# Minibinder variants against ribosome assembly factor mrt4

The target is metazoan ribosome assembly factor mrt4.

Target sequence: MPKSRRDKKVSLTKTTKKGLEVKQNLIEELRKCVDTYKHLFIFSVANMRNSKLKDVRNAWKHSRFFFGKNKVMMVALGRGPSDEYKDNLHKVSKLLRGEVGLLFTNRTKQEVEGWFDQFKETDYARAGNKATFAVTLDAGPLEQFTHSMEPQLRQLGLPTALKKGVVTLISDYDVCKEGDVLTPEQARILKLLGFEMAEFKVSIRCLWNSETGEFQQLTEDSGTEHAEEEEEMSAEDD

Starting binder: SIRKDAREAKDELKKMLDKFEKMGFNVSTVRKEYDRYKDIAEKAYEKGDDKTIRDVMLLYMYIVFFFDHIEEELNQ

Backbone model:
Amino acid sequence: MPKSRRDKKVSLTKTTKKGLEVKQNLIEELRKCVDTYKHLFIFSVANMRNSKLKDVRNAWKHSRFFFGKNKVMMVALGRGPSDEYKDNLHKVSKLLRGEVGLLFTNRTKQEVEGWFDQFKETDYARAGNKATFAVTLDAGPLEQFTHSMEPQLRQLGLPTALKKGVVTLISDYDVCKEGDVLTPEQARILKLLGFEMAEFKVSIRCLWNSETGEFQQLTEDSGTEHAEEEEEMSAEDD
Amino acid sequence: SIRKDAREAKDELKKMLDKFEKMGFNVSTVRKEYDRYKDIAEKAYEKGDDKTIRDVMLLYMYIVFFFDHIEEELNQ
């Protein structure tokens, strides 16, 4: 089969008289959305968990989301003023770095920002993350644990014992201090205790208006290694 | 856990593929991609490669979003 710009893409919009063939053609779908919706936003999906993606699905059914494949999204919108699909879309393309997505919607900037501001959630930190606050435990019963967990807690470094079948911390214990780079043991202890230190963030990087062609950058974003890697590989192919 | 999230996303995509096939759609291209990512994820599980597991989870959910959009267009 010949190599073409479309070998890796499948259009989902192709229709025949007898039915629909589900194909994914990301470039065609993106350009259709540019022509259809009033607003285009870039949002970050970094650290977004599956449960939050389900919330997005339910709340935004009449809008279109695209994520992954940053290079393909850049091609669809255009990388510079000479190849952009619509005015100023190349400015949107320059912000497609890291784990991001495109949101096409007829909802307003205030509605989009307001909804995603409510998306502030925390998650458990992993080994190698920095502790964002100190966690200390006072000696005494740890009633949240069943007796069968006591050996695991002791192996993780907690000074525990069973007193009348209850997991009991024998002495005060510092799990971590603010700024500590968490060890695997510390991260596990924090998770078992229910302390969430990683913050889930959904940020809106920019807005583009399809009726006016206006572009507005909403946050200063730091570059990521993913964008640098994609740009390096793209330069070879172009 | 990221493994649980990825398996839930895989199952959701499989449900959508089966649903669209029953509706008469040809989903063979997407099903081939599903199988490829399933194989990648299985190897990543064995290695404990959480980054790859997350990448696969995001791709599964992205495709689920595509099917959601198709359903919305069919119901308009």
């Amino acid at each position: 089969m010949p190599k073409s710009r479309r070998d890796k893409k499948v259009s989902l919009t192709k229709t025949t008289k007898k039915g629909l063939e589900v194909k994914q053609n990301l470039i065609e779908e993106l350009r259709k959305c540019v022509d259809t919706y009033k607003h285009l936003f870039i949002f970050s999906v970094a650290n977004m968990r599956n449960s939050k993606l389900k919330d997005v699905r339910n709340a935004w059914k009449h809008s279109r989301f695209f994520f992954g494949k940053n290079k393909v999204m850049m091609v669809a919108l255009g990388r510079g003023p000479s190849d952009e699909y619509k005015d100023n879309l190349h400015k949107v393309s320059k912000l497609l770095r890291g784990e991001v997505g495109l949101l096409f919607t007829n909802r307003t900037k205030q509605e989009v920002e307001g909804w995603f501001d409510q998306f502030k959630e925390t998650d458990y930190a992993r080994a190698g993350n920095k502790a964002t606050f100190a966690v200390t435990l006072d000696a005494g019963p740890l009633e949240q644990f069943t007796h069968s967990m006591e050996p695991q807690l002791r192996q993780l470094g907690l000074p525990t014992a069973l007193k009348k079948g209850v997991v009991t911390l024998i002495s005060d214990y510092d799990v971590c201090k603010e700024g500590d780079v968490l060890t695997p043991e510390q991260a596990r202890i924090l998770k078992l205790l229910g302390f969430e230190m990683a913050e889930f963030k959904v940020s809106i990087r920019c807005l583009w208006n399809s009726e006016t062609g206006e572009f507005q950058q909403l946050t200063e974003d730091s570059g990521t290694e993913h964008a640098e890697e994609e740009e390096e590989m793209s330069a070879e192919d172009d | 856990s990221i493994r649980k999230d990825a398996r839930e996303a895989k199952d959701e995509l499989k449900k959508m593929l089966d649903k669209f096939e029953k509706m008469g759609f040809n989903v063979s291209t997407v099903r081939k991609e599903y199988d490829r990512y399933k194989d990648i994820a299985e190897k990543a599980y064995e290695k404990g490669d959480d980054k790859t597991i997350r990448d696969v989870m995001l791709l599964y959910m992205y495709i689920v979003f595509f099917f959601d959009h198709i359903e919305e267009e069919l119901n308009q």

All structures and binding outcomes here are computed predictions, and none has been measured.

## D5→K

Binder D5, in helix 1, forms a salt bridge with target R49 and rests against N50. The predicted effect of lysine is strongly negative, so the starting design remains the incumbent. No reliable binding mode emerges, probably because attraction to R49 becomes repulsion.

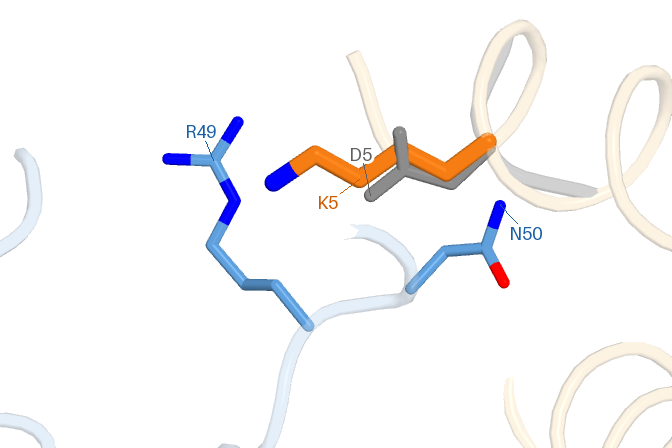
D5→K overlaid on the earlier pose near target R49 and N50, with the old side chain gray, the new one orange and target residues blue. Only one of the repeated predictions is pictured each time, with dashes for its possible hydrogen bonds; the text counts only contacts that most of the models share.

## R54→V

From helix 3, binder R54 hydrogen-bonds to the backbone of target V45 and M48, touches N47 and pairs with E99. Valine has a strongly negative predicted effect. The binder cannot be placed with confidence, perhaps because a short, branched side chain cannot reach these partners.

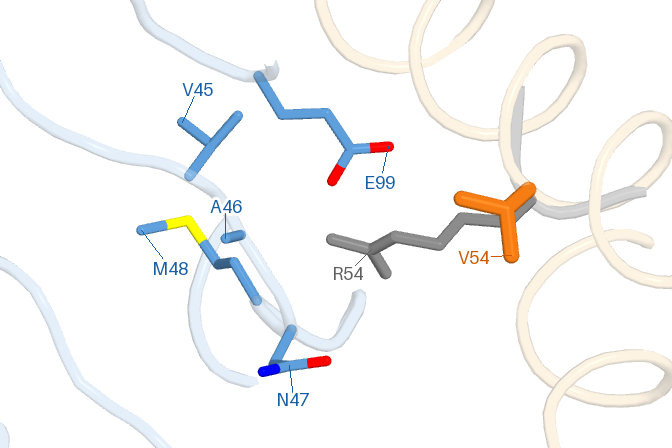
R54→V overlaid on the earlier pose, with target V45, N47, M48 and E99.

## R54→L

Leucine replaces the same arginine, removing the group that engages the target backbone and E99. Again the predicted effect is strongly negative. The pose is just as uncertain, suggesting that extra branched bulk cannot replace the polar contacts.

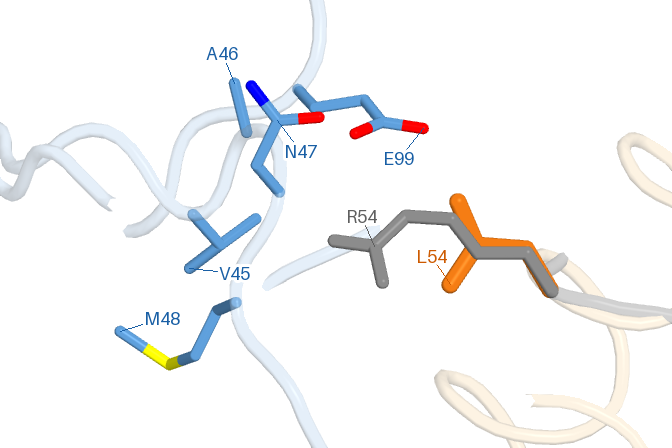
R54→L overlaid on the earlier pose, with target V45, N47, M48 and E99.

## D5→T

Threonine takes the place of the binder aspartate beside target R49 and N50. The predicted effect is strongly negative, and no convincing complex forms. Since threonine is neutral, losing the acid may be damaging even without repulsion.

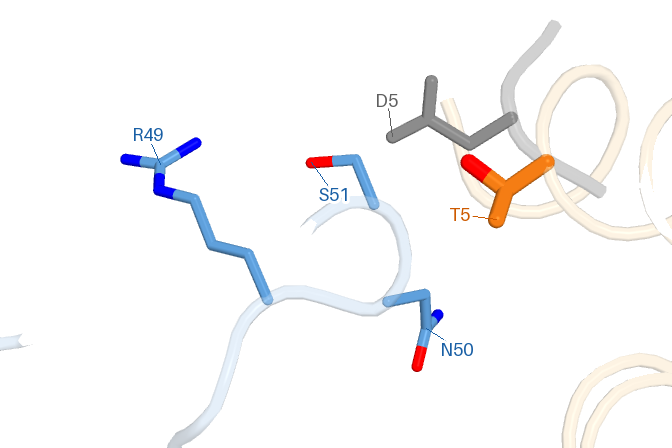
D5→T beside target R49, N50 and S51.

## V30→Y and D55→R

Binder V30, in helix 2, only grazes target V22, while binder D55 sits near another acid, target E99. Together the mutations have a positive predicted effect, and this variant becomes the incumbent.

Y30 lies against target V22, and R55 hydrogen-bonds to the backbone of target G68 and touches M233. Binder R54 and L58 settle against E99, although binder N26 loses its backbone hydrogen bond to V22. Fuller packing and relief of repulsion are both plausible causes, but their contributions cannot be separated.

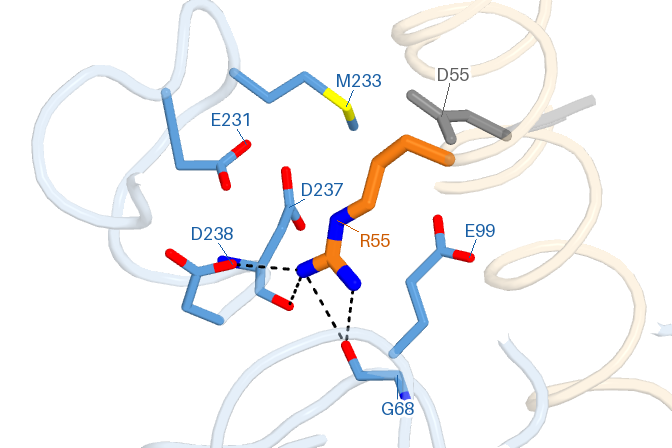
D55→R with target G68, E99, M233 and D237.

## E72→A

Binder E72 touches target K61, hydrogen-bonds to H62 and pairs with R64. With alanine the predicted effect is essentially neutral, and the incumbent stays. A72 makes no lasting contact, so those interactions seem to add little, as is common where water competes for polar groups.

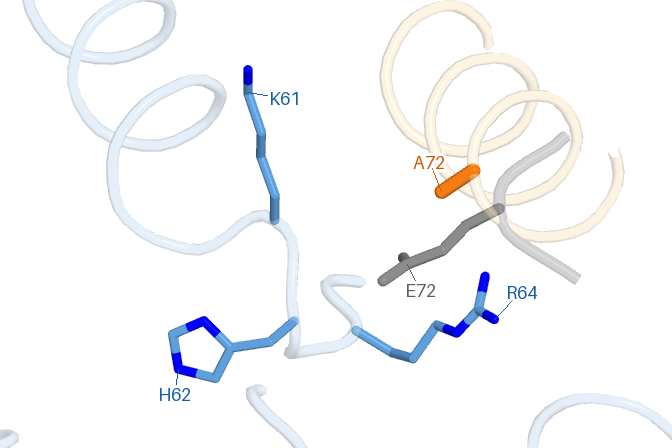
E72→A with target K61, H62 and R64.

## L58→Y and I70→V

In helix 3, binder L58 sits against target V45 and E99, whereas I70 has no persistent partner. The pair's predicted effect is negative, and neither mutation is kept.

Y58 adds hydrogen bonds to the backbone of target V45 and M48 and reaches L53 and F67, while V70 meets target L12. However, binder R36 and V56 lose target D237 and M233, respectively. The larger ring may disturb its neighbors, but the contacts give no clear explanation.

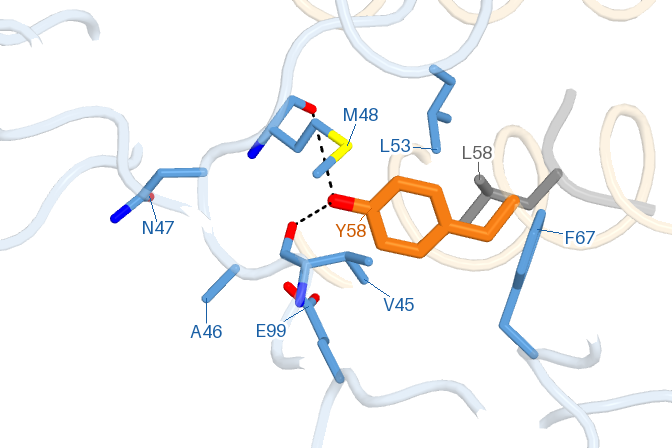
L58→Y among target V45, M48, L53, F67 and E99.

## R54→M

In the incumbent, binder R54 still engages target E99 and the backbone of V45 and M48. Methionine is roughly neutral in its predicted effect and is not adopted.

M54 only brushes target V45, N47 and M48, so the arginine's bonds appear dispensable here. A flexible, unbranched chain may fit where valine and leucine do not, or the binder may depend less on this position now that it carries Y30 and R55.

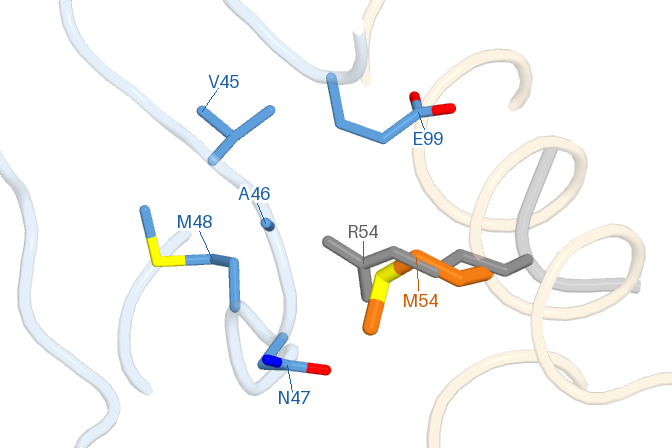
R54→M with target V45, N47, M48 and E99.

## D5→A

Binder D5 now pairs with target R49 and both touches N50 and hydrogen-bonds to its backbone. Trimming it to alanine has a negative predicted effect, so aspartate stays. A5 keeps only the packing against N50. All three replacements point to the carboxylate as the likely asset.

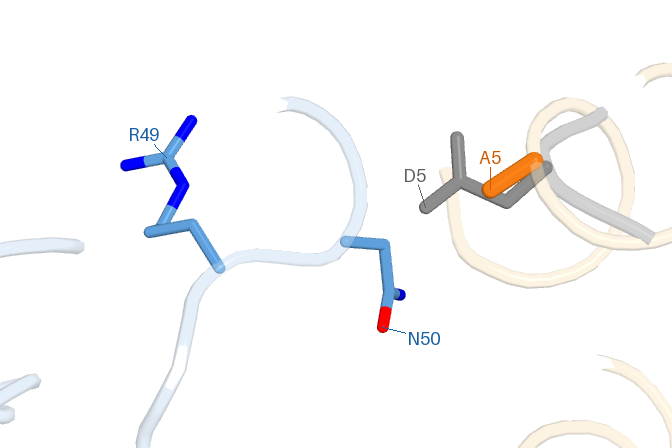
D5→A beside target R49 and N50.

## F65→R

Binder F65, in helix 3, nestles against the target's R57, F65 and F67. For arginine the predicted effect is strongly negative, leaving the incumbent in place. No dependable pose is found, presumably because a charge enters an aromatic patch next to the positive R57.

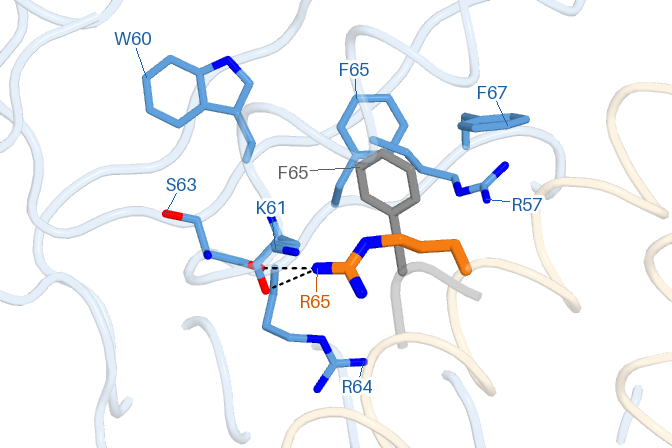
F65→R with target R57, F65 and F67.

## Y62→S

Binder Y62 contacts target L26, F67 and K69 from helix 3. Serine brings a positive predicted effect and joins the incumbent.

S62 retains only the contact with target F67, and binder R36 loses its salt bridge to target D237. Lost contacts do not explain a gain, though a smaller residue may let the helix seat more comfortably.

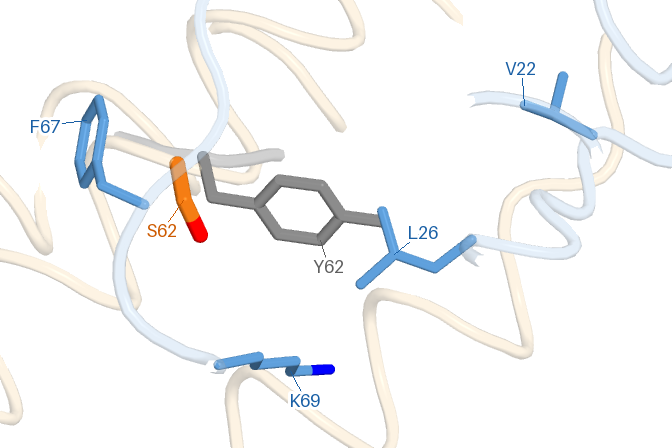
Y62→S with target V22, L26, F67 and K69.

## L74→Y

Near the binder's C terminus, L74 scarcely reaches target V10. The predicted effect of tyrosine is positive, and it is carried forward.

Y74 itself has no stable target contact. Elsewhere, binder Y30 gains target L12, binder R54 meets N47 and binder R36 recovers D237, while binder E72 leaves K61. The benefit is probably indirect.

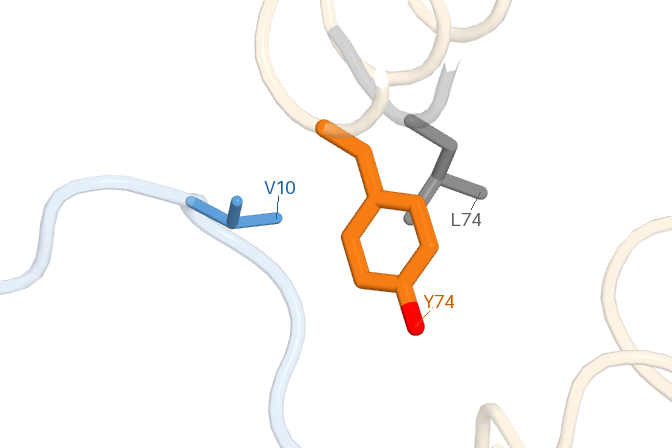
L74→Y near target V10.

## V27→A

Binder V27 lies in a loop and has no consistent target contact in the incumbent. Alanine has no appreciable predicted effect, so valine stays. A27 is equally detached, which would account for the tolerance.

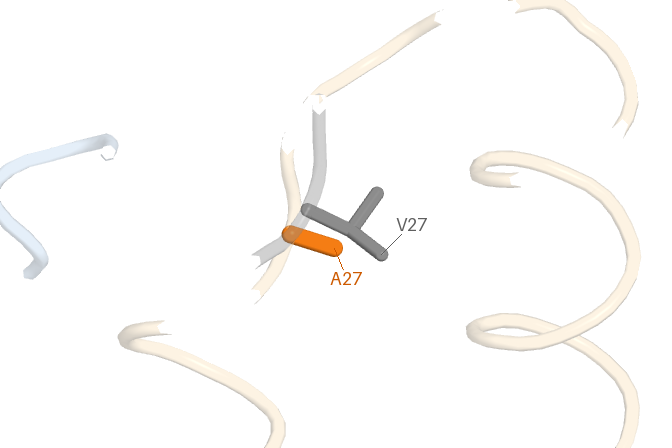
V27→A, with no target residue close enough to show.

## E33→I and M61→F

Binder E33, in helix 2, pairs with target K69 but lies near the acidic D237. Binder M61 fits against target N50, L53 and F67. The combined predicted effect is strongly negative, and both mutations are dropped.

The binder shifts. I33 trades the salt bridge for contact with target A235, F61 exchanges target F67 for K54, and binder Y30 loses target L12 and N25. The lost charge pair, the rigid ring or both could be responsible.

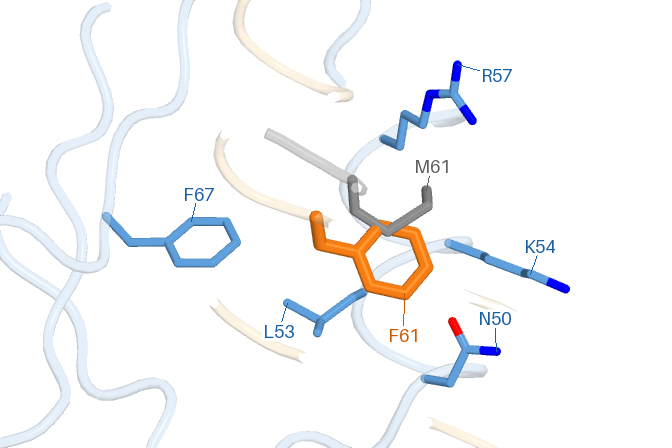
M61→F with target N50, L53, K54 and F67.

## N26→I and E72→T

Binder loop residue N26 skims target T13 and K14, while binder E72 bonds with target H62 and R64. This variant's predicted effect is negative, so the incumbent stands.

I26 makes backbone hydrogen bonds with target L20 and V22 and leans on L20 and E21, while T72 hardly reaches R64. Binder Y30 and F67 both lose target L12. Given the tolerance for alanine at 72, a rearranged loop is the likelier cause, though neither mutation is tested alone.

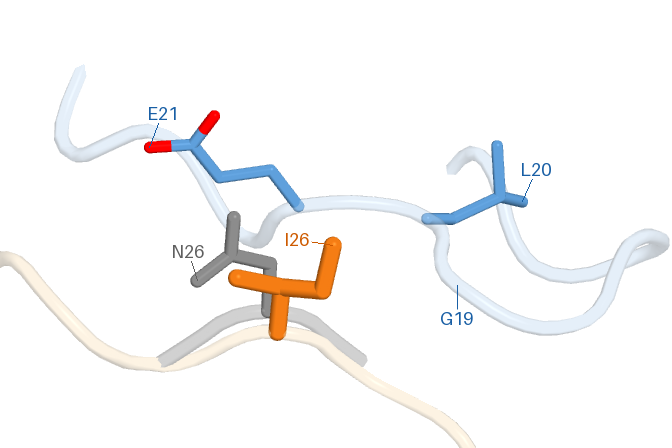
N26→I with the old binder overlaid on the new pose, near target G19, L20 and E21.

## The resulting design

The best design is the L74→Y variant, which also carries V30→Y, D55→R and Y62→S. Relative to the start, their joint predicted effect is strongly positive, and the interface is modelled with confidence.

Final binder: SIRKDAREAKDELKKMLDKFEKMGFNVSTYRKEYDRYKDIAEKAYEKGDDKTIRRVMLLYMSIVFFFDHIEEEYNQ

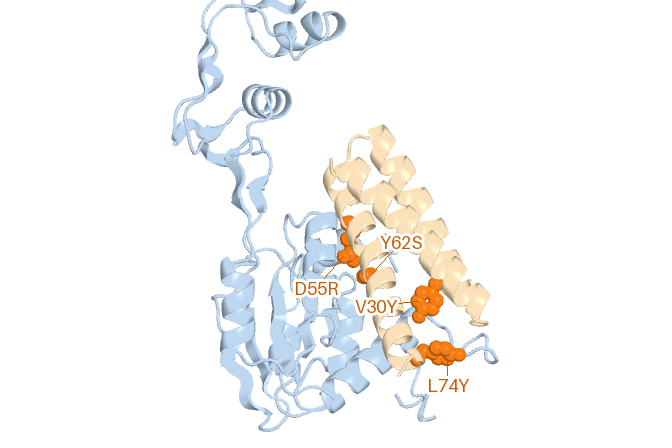
The final complex, with the target pale blue, the binder pale orange and side chains changed from the start as orange spheres.

## What mrt4 wants from a binder

The predictions favor a nonpolar face on helix 3, with binder M57, L58, M61 and F65 covering target V45, L53, F65 and F67. They prefer phenylalanine to arginine at binder position 65, and small serine to tyrosine at 62.

Around that face, they favor aspartate at binder position 5, opposite target R49, and a long side chain at 54, where methionine matches arginine once Y30 and R55 are present. Those two are favored as a pair, with the ring against target V22 and the positive charge near G68 and the acidic tail. Tyrosine at binder position 74 seems to help indirectly, while 27 and 72 tolerate alanine.

The changes to avoid are removing the acid at 5, putting arginine at 65 and, at least in the starting design, placing valine or leucine at 54. The predictions also disfavor L58→Y with I70→V, E33→I with M61→F, and N26→I with E72→T, even though each pair creates new contacts.